# Antibody replacements at the surface of a bacterial cytoplasmic protein

The target was a bacterial cytoplasmic protein. Its binding site consisted mostly of helices and loops, mixing charged residues with nonpolar patches.

Target sequence: MSTQKYALFAFNGDPMCFIHVLLNGIEFKEKGHEVQIIMEGSATKLVRDLNGEGSTPSHTMYRKAREMGLIAGACKACSNQMGVLEDVKEQEIPFRDEMHGHPSIPQFREEGWEVITF

The binder was an antibody Fv, with its heavy chain (HC) and light chain (LC) each numbered sequentially.

Starting sequences: VH: QVQLVESGGGVVRPGRSLRLSCAASGFDISAGIKNWVRQAPGKGLEWVAYIVRRRERKYYRDSVKGRFTISRDDSKNTLYLQMNSLRTEDTAVYYCARRLQRYDSRTRTGSLNEVWGLGTTVTVSS VL: DIVMTQSPLSLSVTPGEPASISCRSSQSVLDSVGFSWLDWYLQKPGHSPQLLIYLVDKRFSGVPDRFSGSGSGTEYTLKISRVEAEDVGVYYCMQRVQAPRTFGQGTKLEIK

Co-folded model of the target and the binder:
């Protein structure tokens, strides 16, 4: 019954791993919780690779999560390393760089988010 | 303050070409999903084409595939539709539209933006 | 191509009364994981189309809460709980589960 705050960190760029981040994010949101999905590590490439109206389950799930407002940030340093800075900007996904160019998990915890890494 | 303005329509004979332009102001055309949608006189809406990302993944309805090309010029903040080998069934008002889902980290909410132009008329008649 | 069929094609409503428009697809507009990609548009006389409802039941920004959407699979409904004069125009459903995106033929709503 009470609203909780979930921050889901996607590190792994394998679409089979990432689909679980999307599934859980969507279900938390549908149950009335606040949800932020943070694109990290090699998963930042998926911002490029899953953008558009492709037919695979991963494309569909990403597009759904985007339209539900769940993709809340991308690691700036990792996006740079993966060559996807422009793809992140093009989708107007906020960069996170507060911890030496990376998202700060301690900051999410300080702000009351339950953090789940994938 | 945000708007899309189409231009380049006109009256042409079958087999000729036209290039439609869609100039964006108040936002960056490179972001989001960009579409062309048309409406024949007295008829309903018909999707024509879209372009999604910097690598220019492009999708077309079958009846225009091979004849029409969607493109963009980010330096001019403009979307284009090159229409070749025009046919009488291509007669329509052509709209451009852009959809973008943003996330506002301050409010922790997503926001959906969708903008349509006013349309430009293409008439193909012999 | 997925054919979208709307009914009725024309609707005349007394102000303050409800209206309901249905949209049937020739095949499911559910994606491979079970989500529906179905939007509703309104084209007011002399204007370009405007988004009303996306993802079956989500109201676009600025759309009054008298507009609601529902449905699943091949059958979808747009409801207006109390029609107002500003609601006149042509309503379209649209699927975007696969290319080509396709619209219904439209439902013209008029005030009686």
């Amino acid at each position: 019954m009470s609203t909780q705050k979930y921050a889901l960190f996607a590190f792994n760029g394998d679409p089979m791993c990432f689909i679980h981040v999307l599934l859980n994010g969507i279900e938390f949101k549908e149950k009335g919780h606040e949800v932020q999905i943070i694109m990290e590590g090699s998963a930042t490439k998926l911002v490029r690779d899953l953008n558009g109206e492709g037919s695979t389950p991963s494309h569909t799930m990403y597009r759904k999560a985007r339209e539900m407002g769940l993709i809340a940030g991308a690691c700036k340093a990792c996006s740079n390393q993966m060559g996807v800075l422009e793809d992140v900007k093009e989708q107007e996904i906020p960069f996170r760089d507060e911890m030496h160019g990376h998202p700060s998990i301690p900051q999410f915890r300080e702000e009351g988010w339950e953090v789940i890494t994938f | 303050q945000v708007q899309l303005v189409e231009s380049g329509g006109g009256v042409v004979r079958p087999g000729r070409s036209l290039r439609l332009s869609c100039a964006a102001s108040g936002f960056d055309i490179s972001a989001g999903i960009k579409n062309w949608v048309r409406q024949a006189p007295g008829k309903g809406l018909e999707w024509v084409a879209y372009i999604v990302r910097r690598r220019e993944r492009k999708y077309y309805r079958d009846s225009v595939k091979g004849r029409f090309t969607i493109s963009r010029d980010d330096s001019k903040n403009t979307l284009y539709l090159q229409m070749n080998s025009l046919r009488t069934e291509d007669t329509a008002v052509y709209y451009c539209a852009r959809r973008l889902q943003r996330y506002d980290s301050r409010t922790r909410t997503g926001s959906l933006n969708e903008v349509w132009g006013l349309g430009t008329t293409v008439t193909v008649s012999s | 191509d997925i054919v979208m069929t709307q009914s009725p094609l024309s609707l005349s409503v007394t102000p303050g009364e409800p209206a309901s428009i249905s949209c049937r697809s020739s095949q499911s507009v559910l994606d491979s994981v079970g989500f529906s990609w179905l939007d509703w548009y309104l084209q007011k006389p002399g204007h370009s189309p405007q988004l009303l409802i996306y993802l079956v039941d989500k109201r676009f920004s600025g759309v009054p809460d008298r507009f609601s959407g529902s449905g699943s699979g091949t059958e979808y409904t747009l409801k207006i709980s109390r029609v107002e004069a500003e609601d006149v125009g042509v309503y379209y459903c649209m699927q975007r589960v696969q290319a080509p995106r396709t619209f219904g033929q439209g439902t013209k709503l008029e005030i009686k």

All structures and outcomes here were predicted computationally, and none was verified by experiment. Each step was compared with the parent, the best design up to that point.

## Step 1: LC F35Y and W37H

Together, LC F35Y and W37H were predicted to diminish binding sharply. In the parent, LC Phe35 lay against target Ile26, Met61 and Lys64, and LC Trp37 against target Arg63, Lys64 and Glu67. The variant could not be placed reliably. Its more polar rings may have suited these nonpolar residues and side-chain stems poorly.

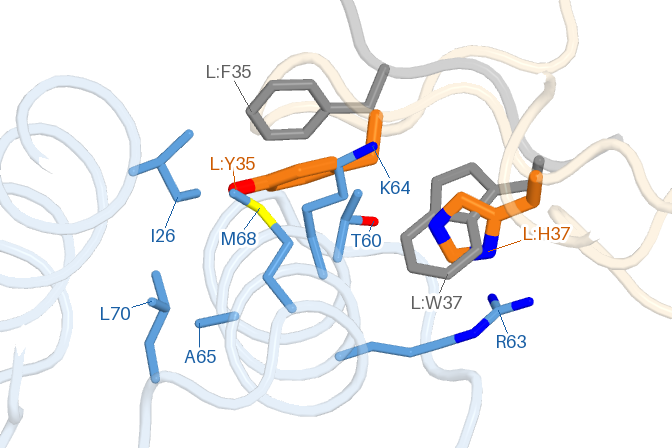
LC F35Y and W37H overlaid on the parent's pose near target Ile26, Arg63 and Lys64, with old side chains gray, new ones orange and target residues blue. Here and below, any dashes link polar atoms that lie close in one sampled model; the text follows the consensus of the predictions, so the two can differ.

## Step 2: HC R57E and LC S32I

The pairing of HC R57E with LC S32I came out ahead in the prediction and became the parent. LC Ser32 had only grazed target Pro57, whereas isoleucine settled against it, a plausible nonpolar match. HC position 57 stayed at the fringe, near target Asn51. Either replacement could have supplied the gain.

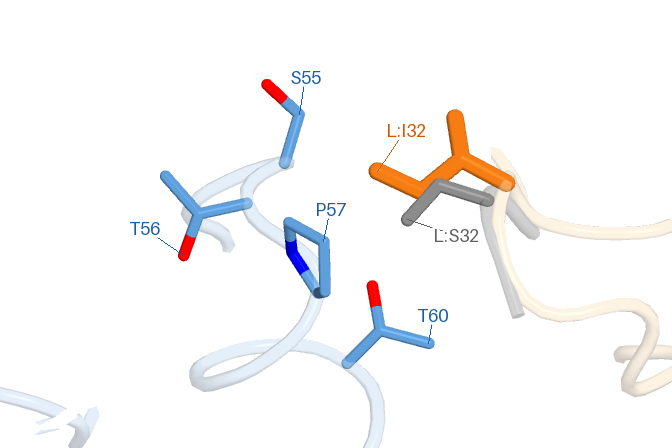
LC S32I beside target Ser55, Thr56, Pro57 and Thr60.

## Step 3: HC R54K and R108I, LC R96P

Combining HC R54K and R108I with LC R96P put the variant far behind in the prediction. The arginines had formed salt bridges with target Glu86, Glu111 and Glu67, respectively. No dependable arrangement emerged for the variant, but lost charge pairing or a loop distorted by proline could explain the decline.

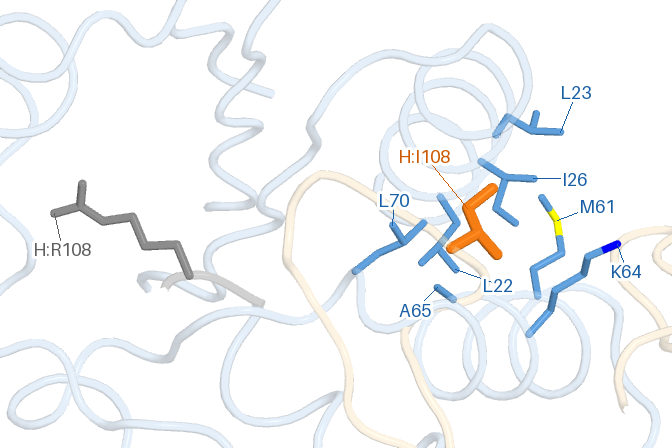
HC R108I overlaid on the parent's pose, with target Leu22, Ile26, Met61 and Lys64 among the residues drawn.

## Step 4: HC L100G

On its own, HC L100G was predicted to boost binding, and it was kept. The leucine, in CDR-H3, had rested on target Gln91 and Glu92. Glycine gave up most of that contact, but target Glu92 gained a salt bridge with HC Arg98 and a hydrogen bond with the HC Gln101 backbone. Other contacts disappeared, including its salt bridge with HC Arg102. Removing the side chain probably let the loop settle differently.

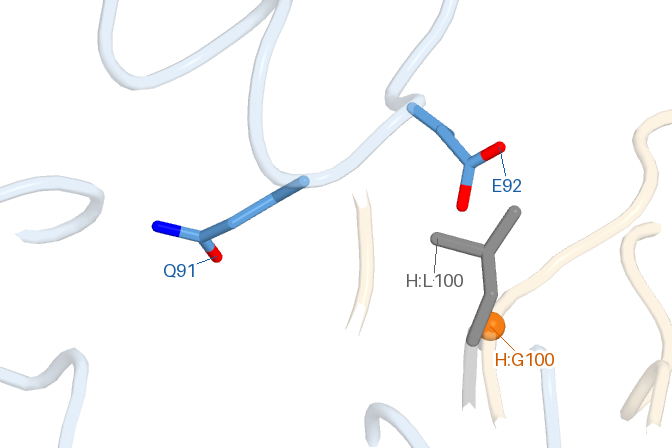
HC L100G beside target Gln91 and Glu92.

## Step 5: HC G32L and S111D, LC K58R

A variant carrying HC G32L, HC S111D and LC K58R came out behind in the prediction. The backbone hydrogen bond between HC Gly32 and target Glu90 vanished, perhaps because leucine prevented a close approach. LC Arg58 still touched target Met68 but lacked the lysine's salt bridge to target Glu30, and HC Asp111 found no lasting partner.

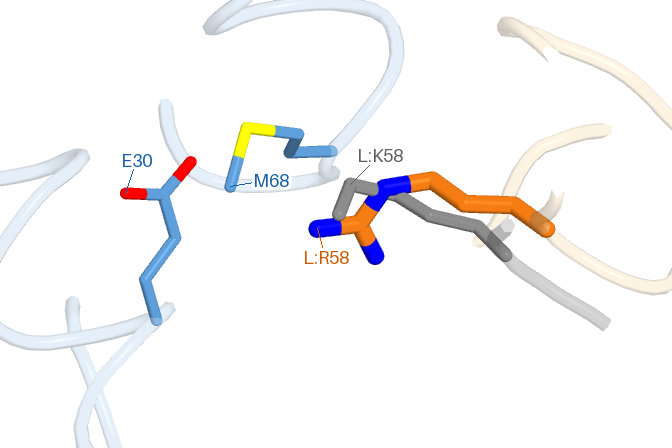
LC K58R near target Glu30 and Met68.

## Step 6: HC G32S, LC Y54Q and R96N

Predicted binding diminished greatly with HC G32S, LC Y54Q and LC R96N. LC Gln54 hydrogen-bonded to the backbone of target Glu67, and LC Asn96 to target Arg63. These additions apparently could not offset losing the LC Arg96 salt bridge to target Glu67 and the HC Gly32 bond to target Glu90.

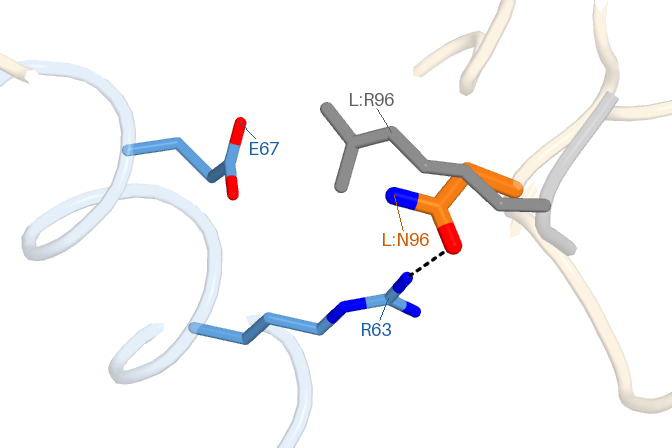
LC R96N beside target Arg63 and Glu67.

## Step 7: HC R53L and G110S, LC I32W

HC R53L, HC G110S and LC I32W were jointly predicted to diminish binding. HC Arg53 and Gly110 had hydrogen-bonded to the backbones of target Asn51 and Gly69, respectively, whereas their replacements merely leaned on those residues. LC Trp32 met target Pro57 as isoleucine had, so its bulk brought no new partner. The cost could not be assigned to any one replacement.

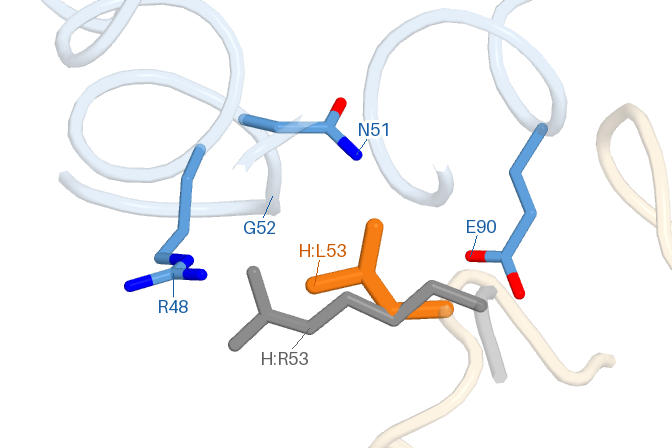
HC R53L near target Arg48, Asn51, Gly52 and Glu90.

## Step 8: HC V52R

HC V52R left predicted binding essentially unchanged, and the parent stayed. Valine had scarcely reached the target. Arginine hydrogen-bonded to target Asn51 and lay against target Gly52, but also approached target Arg63, where repulsion may have cancelled the benefit.

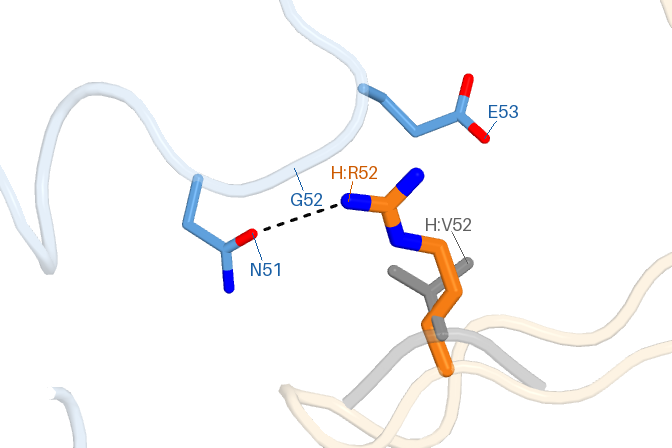
HC V52R beside target Asn51, Gly52 and Glu53.

## Step 9: HC R53G and G110V

With HC R53G and G110V, the design came out far ahead in the prediction, and both were carried forward. HC Val110 exchanged glycine's backbone hydrogen bond for packing against target Gly69, Ala72 and Pro94, a patch suited to a small hydrophobic side chain. HC Gly53 gave up the arginine's bond to target Asn51. The same bonds had been lost in step 7, so neither seemed essential. The new packing offered a likely explanation, although added flexibility in CDR-H2 may also have helped.

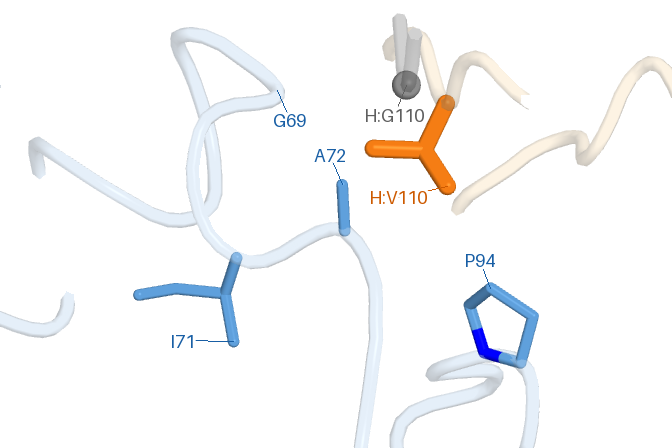
HC G110V beside target Gly69, Ile71, Ala72 and Pro94.

## Step 10: HC G100A and V110I

The prediction placed HC G100A with V110I behind the parent. HC Ile110 lost valine's contact with target Pro94, and HC Ala100 made no stable contact. Backbone hydrogen bonds from HC Gln101 to target Glu92 and from HC Gly32 to target Glu90 also disappeared. Each replacement added just one carbon, suggesting a tight fit at one or both positions.

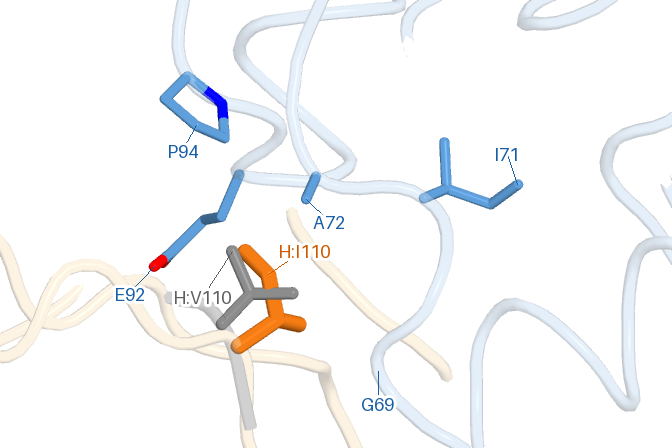
HC V110I near target Gly69, Ala72, Glu92 and Pro94.

## Step 11: LC K58I

LC K58I came out level in the prediction and was not retained. The salt bridge to target Glu30 was lost, and contact with target Met68 faded. Either that bridge mattered little, or new hydrogen bonds compensated, linking HC Arg108 to target Arg96 and LC Tyr54 to target Glu67.

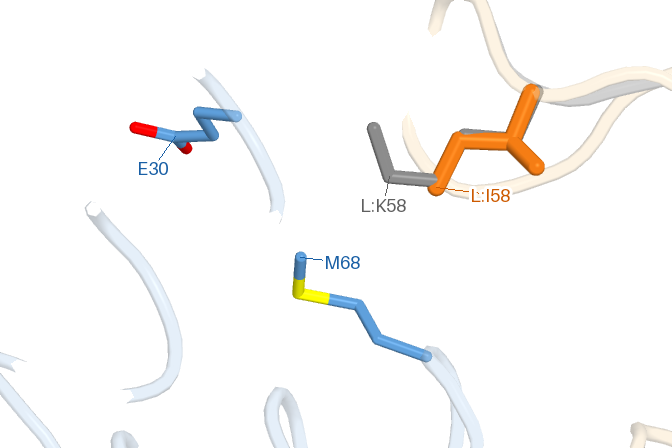
LC K58I near target Glu30 and Met68.

## Step 12: HC G32L, Y59L and R108Y

Introducing HC G32L, Y59L and R108Y was predicted to diminish binding. HC Leu32 again lacked the backbone bond to target Glu90, and HC Leu59 lost tyrosine's contact with target Glu53. HC Tyr108 kept a backbone bond to target Gln36 but, being neutral, could not form a salt bridge with target Glu111. Any of these losses could have contributed.

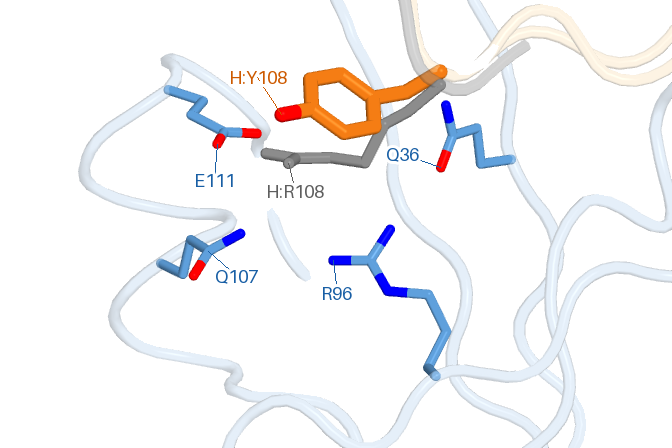
HC R108Y among target Gln36, Arg96, Gln107 and Glu111.

## Step 13: HC A31S

HC A31S made no appreciable difference to predicted binding, so alanine stayed. The similarly small serine also sat against target Glu90 and Glu92. The neighboring HC Gly32 lost its bond to target Glu90, suggesting that this bond alone did not explain the setbacks involving that glycine.

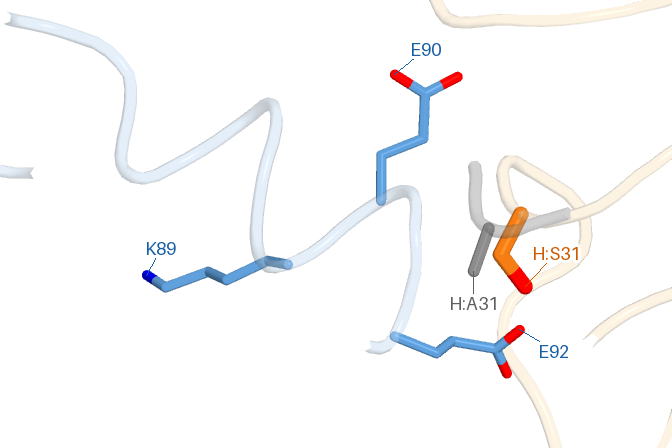
HC A31S beside target Lys89, Glu90 and Glu92.

## Step 14: HC V52G, LC K58L and A99F

The combination of HC V52G, LC K58L and LC A99F was predicted to boost binding and became the parent. LC Phe99 reached target Glu53, which alanine had not. HC Glu57 now nestled against target Gly52 and Glu53, possibly using room freed by the removal of HC Val52. LC Leu58, like isoleucine earlier, gave up the bridge to target Glu30, so the other replacements seemed likelier sources of the gain.

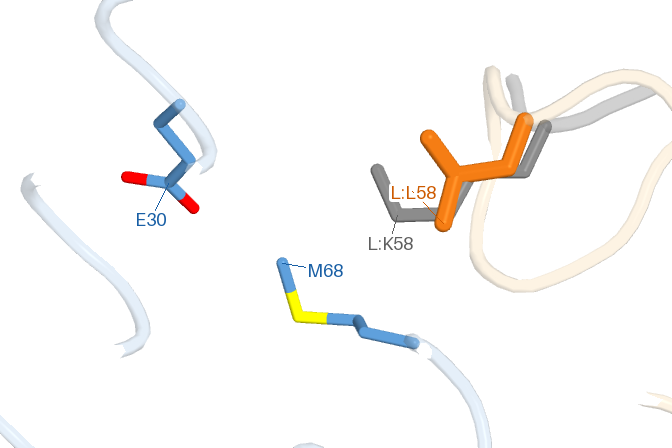
LC K58L near target Glu30 and Met68.

## Step 15: HC Y59R and LC Y54N

HC Y59R together with LC Y54N came out behind in the prediction. The tyrosines had lain against target Glu53 and Glu67, respectively. HC Arg59 made no persistent contact despite its complementary charge, and the shorter LC Asn54 only brushed target Glu67. Broad rings probably covered these glutamates better.

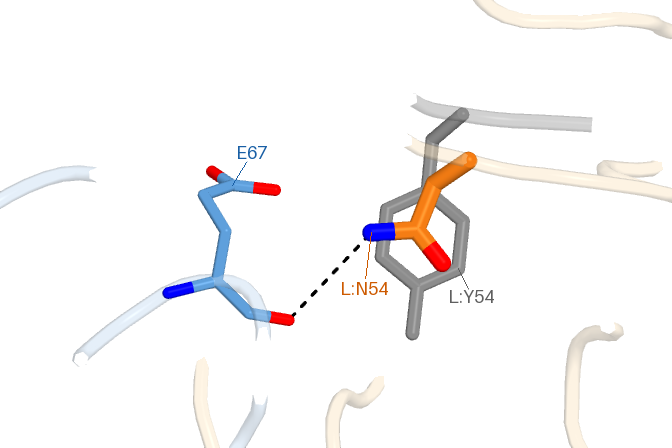
LC Y54N beside target Glu67.

## The resulting design

The best design came from step 14 and stood far ahead of the start in the prediction. It carried HC V52G, R53G, R57E, L100G and G110V, with LC S32I, K58L and A99F.

Final sequences: VH: QVQLVESGGGVVRPGRSLRLSCAASGFDISAGIKNWVRQAPGKGLEWVAYIGGRREEKYYRDSVKGRFTISRDDSKNTLYLQMNSLRTEDTAVYYCARRGQRYDSRTRTVSLNEVWGLGTTVTVSS VL: DIVMTQSPLSLSVTPGEPASISCRSSQSVLDIVGFSWLDWYLQKPGHSPQLLIYLVDLRFSGVPDRFSGSGSGTEYTLKISRVEAEDVGVYYCMQRVQFPRTFGQGTKLEIK

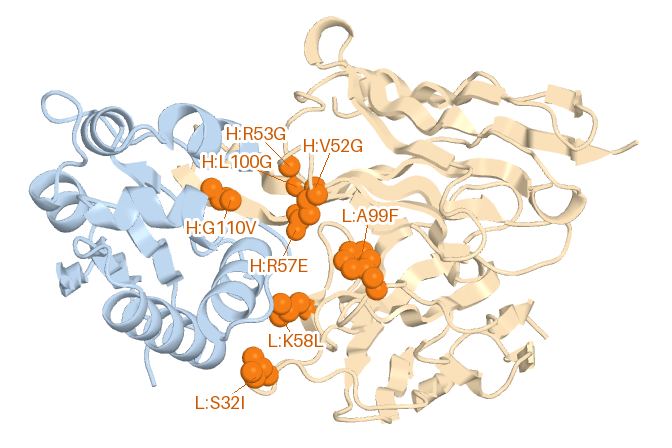
The whole final complex, with the target pale blue, the binder pale orange and side chains that differ from the start as orange spheres.

## What this target wants from a binder

The predictions favored arginines facing the target's acidic residues: HC Arg99 and LC Arg96 at Glu67, HC Arg98 at Glu92, HC Arg108 at Glu111, HC Arg54 at Asp87 and LC Arg101 at Glu53.

They also favored well-sized nonpolar side chains, with HC Val110 on target Ala72 and Pro94, and LC Ile32 on target Pro57. Aromatic rings covered broader surfaces: LC Phe35, Trp37 and Tyr54 along the target helix bearing Lys64 and Glu67, and HC Tyr50, HC Tyr59 and LC Phe99 around target Glu53. Glycine was preferred at HC position 100, and the better designs also had it at HC positions 32, 52 and 53.

Since most replacements were tested in groups, these preferences remained largely inferences. On balance, the predictions argued against removing the salt-bridging LC Arg96 or HC Arg108, trading interface rings for smaller or more polar groups, and adding bulk at HC Gly32, Gly100 or Val110.